Tuning a minibinder against a Vibrio GTP-binding protein

Our target is a GTP-binding protein from Vibrio, or possibly one domain of it: MIKDDRPFHPMRLWEACHQHLTKGVFRSKGFFWFPTRDDVSLLWSQANGNVGLEVTGFWRASVIEDESQNFTIEHKQRLQDKIDSVESRFGDRRCRLTVIGQENEVDNFIDALQACFLNEQELKQWRNGASFEDPWPNKATKLKQHLCY

We start from this minibinder of 84 residues: SKYDLPLSEANFKGILKIVKKGSKKQLQSLVDFYSDNKKYFSSNKDYRLMKALYKRLPTPENKQKMEEAIEALKKNAGGKKLTD

Predicted complex (target, then binder):
């Protein structure tokens, strides 16, 4: 299992999927986020050599930060209570991925994905307004999916 | 969603091999995966999985999981009343 509050570096994740996603990684599934798309939770759906991504919803931390919303005080408090129930440096933003397959290939893939999280310097850069290249499609789409289905 | 494909029979058979002969680490990975991804296990796959788990580890907890899977399978036969 991969659990971390940090976002994935979009370009490093792209490269890791090309280099470390092998046939013995049967499935991986979960949710994650990018610093370039910090308003939304992304569905991770991988089967064999293909990765599918789609938006699953907005982070509550993103919704409550949107000053154009006219939430009542009671509604804001309920959102904040749910955010506070999540152990994360980034509101309710977090990553959770489960991976199943052959042991050595799963271990290699997990290690590659863990190396894709922003490090402390990249987090500082992001907080200071740094942009990151994001090669992933902006709409729900399948990546590499034409290889295996 | 179009990316929310069912668990393929080929990959499910790989998962069954993990249940039958996998390491403790692989079994833990399966527990984690199943807990988060139960919706991708049809009632038939769920029964096959829990039956294999009970056969490998015949604990009272695993017997109960198999029995719950049998009840869910009966229920999902489901638009018709089951005959015993």
């Amino acid at each position: 299992m991969i659990k971390d509050d940090r976002p994935f570096h979009p370009m490093r994740l792209w490269e890791a999927c090309h280099q470390h996603l092998t046939k013995g990684v049967f499935r991986s599934k979960g949710f994650f986020w990018f610093p370039t798309r910090d308003d939304v939770s992304l569905l991770w759906s991988q089967a064999n050599g293909n990765v599918g991504l789609e938006v699953t919803g907005f982070w509550r931390a993103s919704v409550i930060e949107d000053e154009s919303q006219n939430f009542t005080i009671e509604h804001k408090q309920r959102l904040q209570d749910k955010i506070d129930s999540v152990e994360s440096r980034f509101g309710d933003r977090r990553c959770r991925l489960t991976v199943i397959g052959q042991e050595n290939e799963v271990d290699n893939f997990i290690d590659a994905l863990q190396a894709c999280f922003l490090n402390e310097q990249e987090l500082k850069q992001w907080r200071n307004g740094a942009s990151f290249e994001d090669p992933w499609p902006n709409k729900a789409t399948k990546l590499k999916q034409h290889l295996c289905y | 969603s179009k990316y929310d494909l069912p668990l393929s029979e080929a990959n499910f058979k790989g998962i069954l091999k993990i249940v039958k002969k996998g390491s403790k680490k692989q079994l833990q990975s399966l527990v984690d995966f199943y807990s988060d991804n139960k919706k991708y296990f049809s009632s038939n796959k769920d029964y096959r999985l829990m039956k294999a788990l009970y056969k490998r580890l015949p604990t009272p907890e695993n017997k109960q999981k198999m029995e719950e899977a049998i009840e869910a399978l009966k229920k999902n036969a489901g638009g018709k009343k089951l005959t015993d």

The site is a stretch of beta sheet on the target. It offers hydrophobic side chains at Phe26 and Ile100 and positive charges at Arg27, Lys29 and Arg96, while a nearby helix supplies the acidic Glu103 and Asp107. The binder meets it with an N-terminal loop and its first two helices.

Every structure and binding outcome here is a computer prediction, not a measurement. We compare each variant with the best design so far, which I'll call the template.

We begin with L5P, and predicted binding goes up. Leu5, in the binder's N-terminal loop, only grazes the target's Arg27, whereas Pro5 makes a backbone hydrogen bond to it. The binder's Asp4 also gains a salt bridge to that arginine, and its Asn11 a hydrogen bond to the target's Asn48. Proline restricts the backbone, so it may hold the loop in a suitable shape. This variant becomes our template.

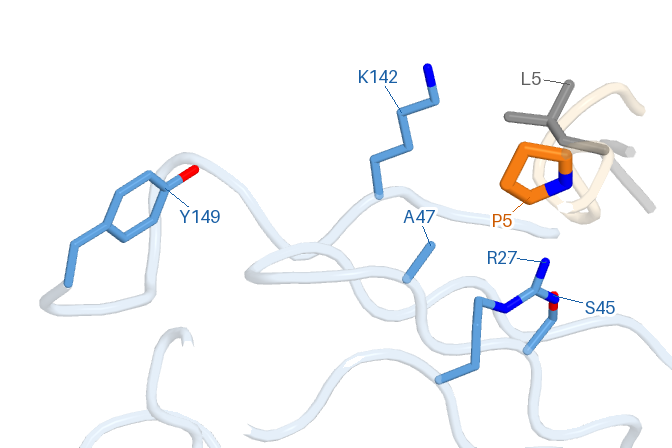
L5P near the target's Arg27, Ser45 and Ala47, with the old side chain in gray, the new one in orange and target residues in blue. In every panel, a dashed line is a polar contact in that particular model; the description keeps to bonds found in a majority of the models.

The S29T variant is predicted to be a far worse binder than the template. Ser29, on the binder's second helix, brushes the target's Val99 and Ile100, and with threonine there is no convincing bound arrangement. Threonine adds a methyl group close to the backbone, which could crowd the sheet or strain the helix, although such light contacts hardly explain so large a loss. We keep serine.

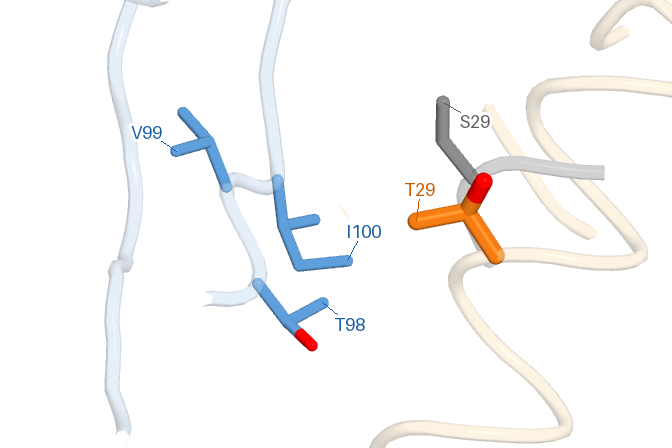
S29T beside the target's Thr98, Val99 and Ile100.

If we make S23D/Q26E, we can expect much weaker binding. In the template, Ser23, in the loop before the second helix, hydrogen bonds to the target's Glu103. The binder's Gln26 rests against that same glutamate and hydrogen bonds to the target's backbone at Gly101. The variant cannot be placed reliably. Two new negative charges beside a glutamate suggest repulsion, but we can't divide the blame.

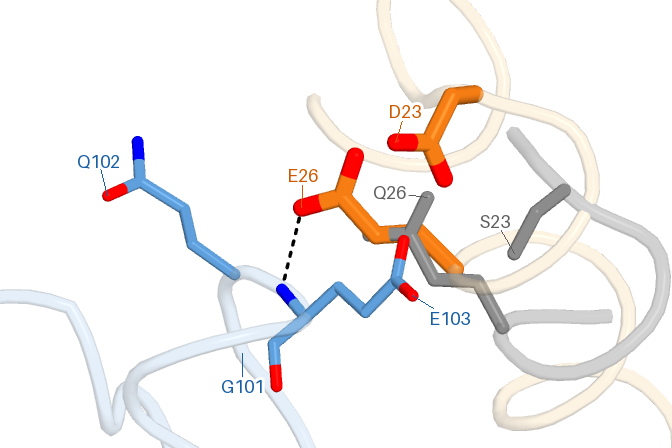
S23D/Q26E with the target's Gly101, Gln102 and Glu103.

With Y3H, predicted binding stays about where it is. Tyrosine and histidine at this loop position both make a backbone hydrogen bond to the target's Ser45, bond to the backbone of its Ala140, and lie against Ala140 and Thr141. Only the contact with the target's Lys142 goes. A smaller polar ring seems to do much the same job, and the template keeps Tyr3.

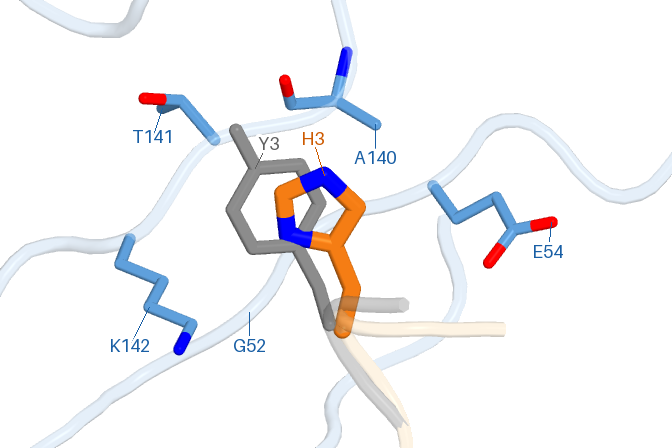
Y3H near the target's Ala140, Thr141 and Lys142.

The G14W variant comes out as a far poorer binder in the prediction. Gly14, on the binder's first helix, sits just within reach of the target's Phe26, and the tryptophan version finds no dependable fit. A glycine with so little contact can look like a space to fill, but here it may be what lets the helix approach closely.

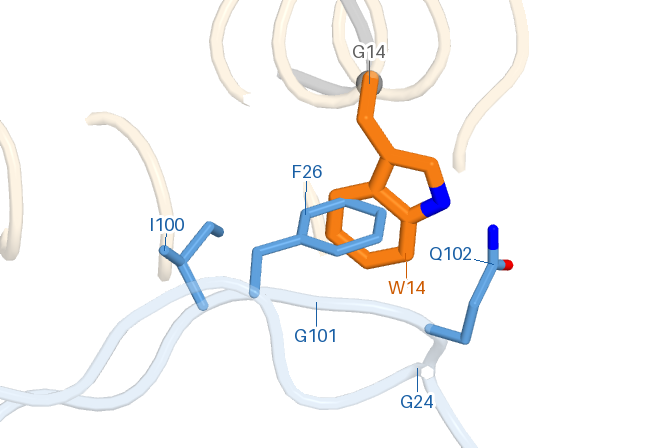
G14W laid onto the earlier design's pose, near the target's Phe26, Ile100 and Gly101.

Make the mutation I15L, and the binder is expected to hold less strongly. Ile15, also on the first helix, lies against the target's Ile100, and leucine reaches both that residue and Phe26. The binder's Tyr3 and Pro5 pick up packing too. However, its Asn11 loses hydrogen bonds to the target's Phe26 backbone and Asn48, and its Ser1 loses one to the target's Glu54. The different branching may shift the binder enough to cost more than the packing returns.

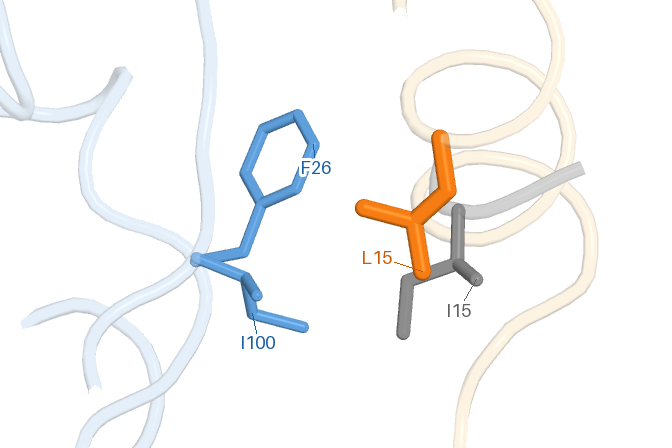
I15L beside the target's Phe26 and Ile100.

For L7Y/I18S, computed binding falls sharply. The template's Leu7, in the N-terminal loop, only skims the target's Arg27, while its Ile18, on the first helix, sits against the target's Ile100 and Gly101. No trustworthy complex emerges for the variant. Trading a hydrophobic contact for a small polar serine is a plausible cause, though the tyrosine could contribute.

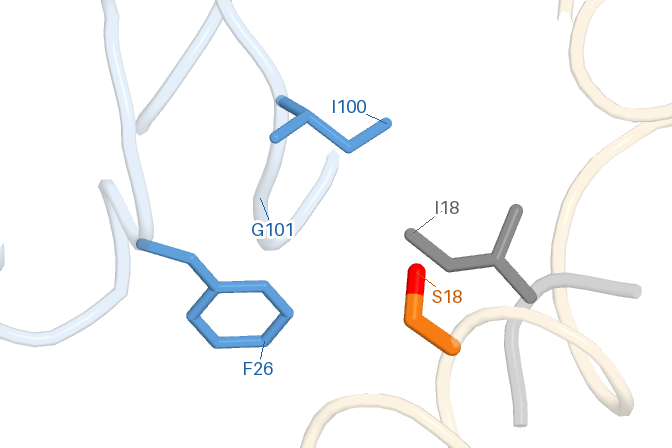
I18S laid onto the earlier design's pose, with the target's Phe26, Ile100 and Gly101.

The single mutation I18D also gives a far worse predicted binder than the template. Again there is no reliable placement, and this time position 18 alone is responsible. Aspartate would bring a charge against the target's Ile100 and Gly101, where shedding its water would be costly. Both substitutions fit the idea that this position needs a nonpolar side chain.

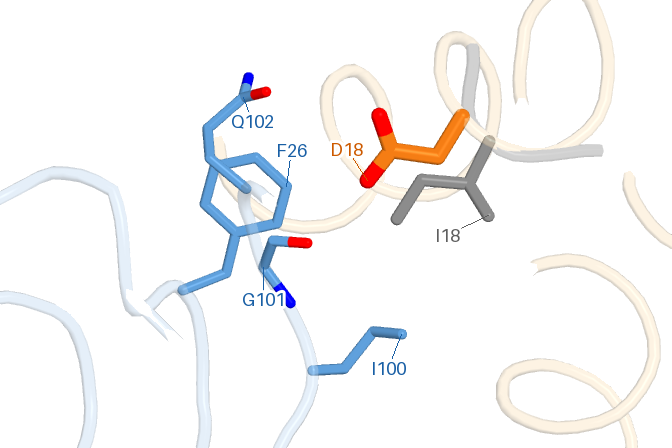
I18D laid onto the earlier design's pose, near the target's Phe26, Ile100, Gly101 and Gln102.

If we introduce D4M/L30W, the design is predicted to bind much less strongly. The template's Asp4 forms salt bridges from the loop to the target's Arg27 and Lys29, hydrogen bonds to its Ser45 and touches its Leu43. On the binder's second helix, Leu30 meets the target's Ile100. Methionine cannot make those salt bridges, and tryptophan may be too bulky. Either could explain why the variant has no clear binding position.

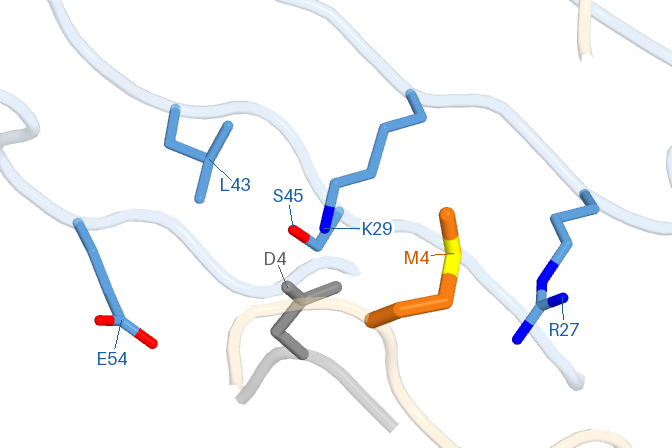
D4M among the target's Arg27, Lys29, Leu43 and Ser45.

With S23T, modelled binding goes down. Threonine in this binder loop keeps serine's hydrogen bond to the target's Glu103 and even adds some packing against it, so the contacts don't explain the loss. Perhaps the loop takes a shape that suits serine better. Ser23 stays.

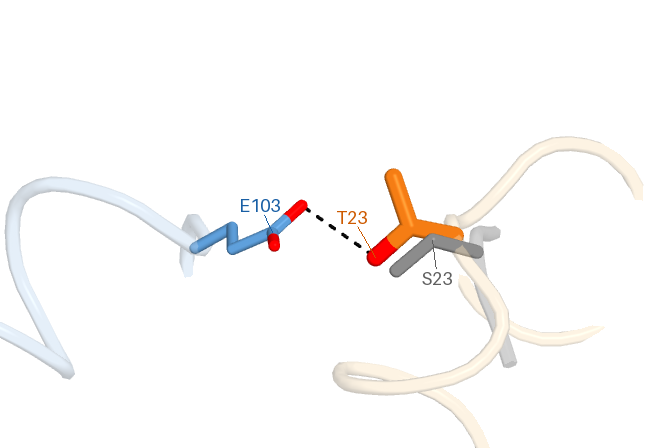
S23T next to the target's Glu103.

The K25H/D32A variant is a weaker binder than the template by prediction. Both mutations lie on the second helix. Lys25 has a salt bridge to the target's Asp107, which becomes a hydrogen bond with histidine, while Ala32 touches the target's Met1 as Asp32 does. The binder's loop gains some packing, but its Ser1 and Asn11 lose hydrogen bonds to the target's Glu54 and Phe26, respectively. Histidine is mostly neutral, so the lost charge pair is a reasonable suspect, though it isn't tested alone.

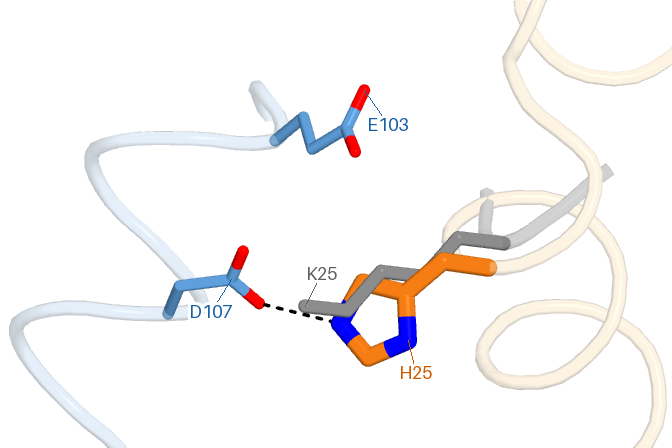
K25H with the target's Glu103 and Asp107.

Apply N11D/D32H, and we expect a far weaker hold on the target. Asn11, on the template's first helix, rests on the target's Phe26 and hydrogen bonds to that residue's backbone and to the target's Asn48. The binder's Asp32 touches the target's Met1. The variant settles into no credible complex. Aspartate has asparagine's shape but lacks its hydrogen bond donor, which may be the trouble, although we can't clear the histidine.

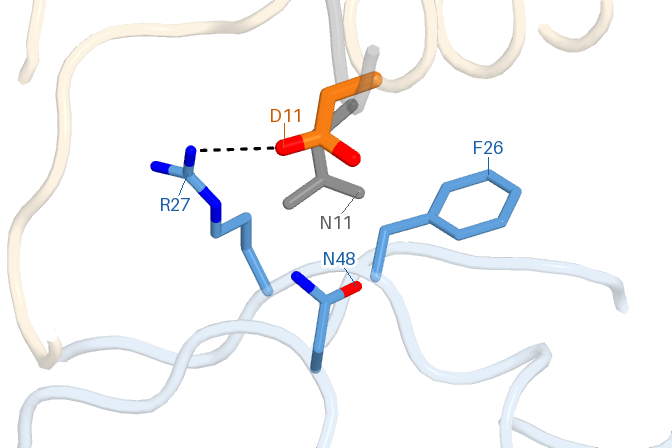
N11D near the target's Phe26, Arg27 and Asn48.

With L7F/G79D, predicted binding goes up by a large margin. Where Leu7 scarcely reaches the target's Arg27, Phe7 packs against it, and aromatic rings make good partners for arginine's flat, charged end. The binder's Ile15 now meets the target's Phe26 and Arg27, and its Pro5 trades the hydrogen bond to Arg27 for packing against the target's Ser45. The binder's Ile18 and Asp36 lose contact with the target's Ile100 and Thr98, respectively.

Binder position 79 makes no lasting contact before or after. That points to phenylalanine as the likelier cause, without proving it. Both mutations join L5P in the new template.

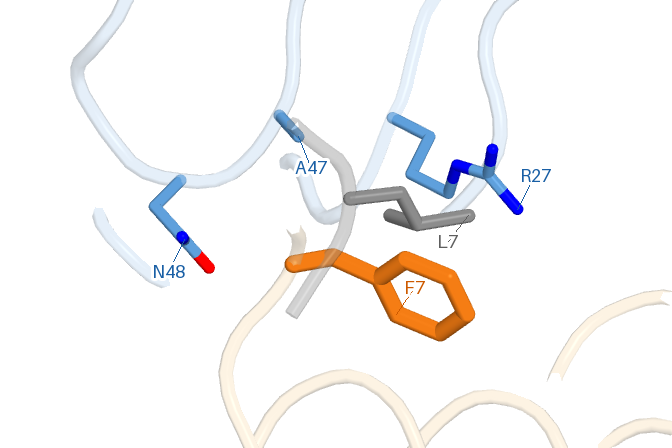
L7F with the old binder laid onto the new pose, beside the target's Arg27, Ala47 and Asn48.

Against this template, D36E/D46S is computed to be a far worse binder. Asp36, on the second helix, forms a salt bridge with the target's Arg96, and Asp46, on the binder's third helix, forms one with the target's Arg27. The variant's position on the target is uncertain. Serine removes one charge, and glutamate carries the other a carbon farther out, so either pairing might be disrupted.

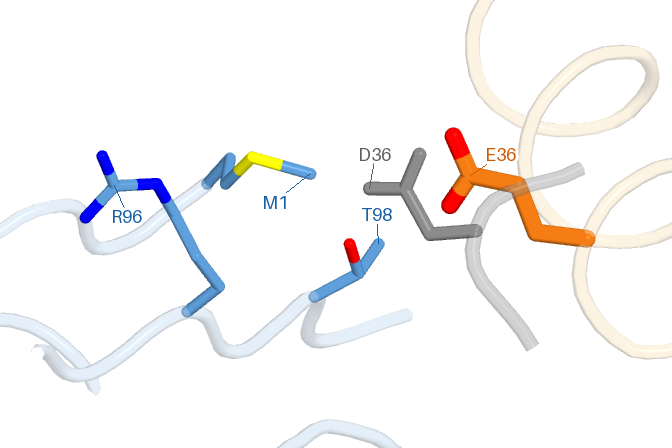
D36E near the target's Met1, Arg96 and Thr98.

If the template takes K25Y/Y34D, it is predicted to bind much more weakly. On its second helix, Lys25 pairs with the target's Asp107, and Tyr34 lightly touches the target's Arg27. We get no dependable structure of the bound variant. Tyrosine at 25 gives up the positive charge, as histidine largely does, while aspartate at 34 could unsettle the helix. We can't separate the two effects.

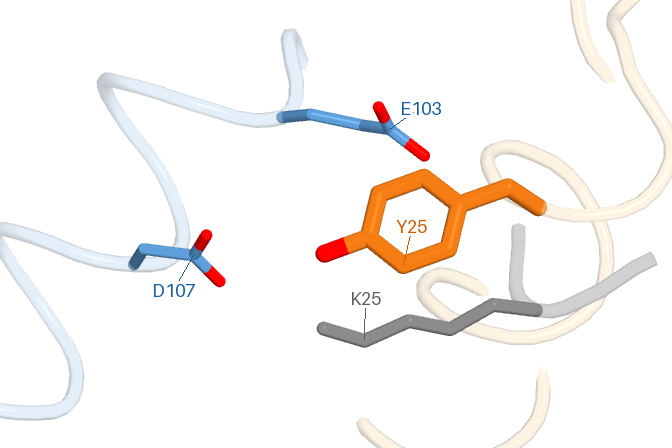
K25Y laid onto the earlier design's pose, with the target's Glu103 and Asp107.

For F7L/S29K, modelled binding drops steeply. The variant gives up the ring that lies on the target's Arg27, and puts a long, charged lysine where serine just brushes the target's Thr98, Val99 and Ile100. It has no well-defined bound position. Earlier templates dock with Leu7, so I suspect the lysine contributes, especially as threonine at 29 also fares badly. The template is unchanged.

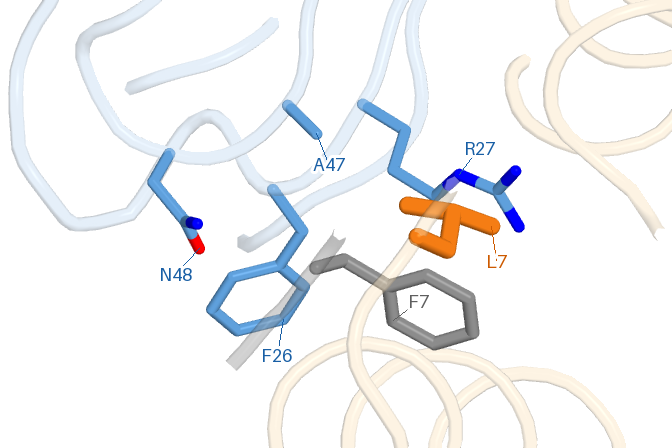
F7L laid onto the earlier design's pose, near the target's Phe26, Arg27 and Asn48.

Our best design is therefore L5P/L7F/G79D. Its interface is modelled with confidence, and it is predicted to bind far better than the starting design.

Here is its sequence: SKYDPPFSEANFKGILKIVKKGSKKQLQSLVDFYSDNKKYFSSNKDYRLMKALYKRLPTPENKQKMEEAIEALKKNAGDKKLTD

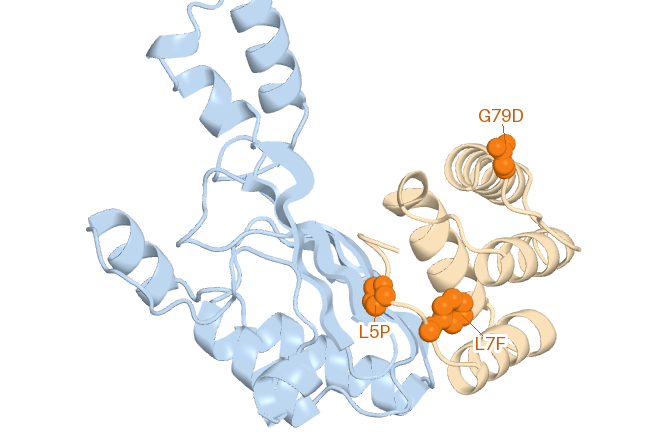
The whole final complex, with the target in pale blue, the binder in pale orange and the side chains changed by L5P/L7F/G79D as orange spheres.

So what does this target want from a binder? The predictions favor matching its charges. That means aspartates at binder positions 4, 36 and 46, facing the target's Arg27, Lys29 and Arg96. At the acidic end, it means lysine at binder position 25 for the target's Asp107, and the neutral Ser23 and Gln26 beside the target's Glu103. Much of this evidence comes from paired mutations, so the individual roles remain inferences.

They also favor nonpolar cover over the target's Phe26 and Ile100, supplied by the binder's Ile15, Ile18, Leu30 and Phe33, with its Asn11 providing hydrogen bonds alongside. In the binder's loop, they favor proline at 5 and probably phenylalanine at 7, against the target's Arg27, while position 3 accepts tyrosine or histidine.

Finally, the predictions argue against adding bulk at the binder's Gly14 or Ser29, putting a charge on the hydrophobic patch, or bringing acids up to the target's Glu103. Even conservative swaps deserve care, since leucine at binder position 15 and threonine at 23 both add packing and still lower predicted binding.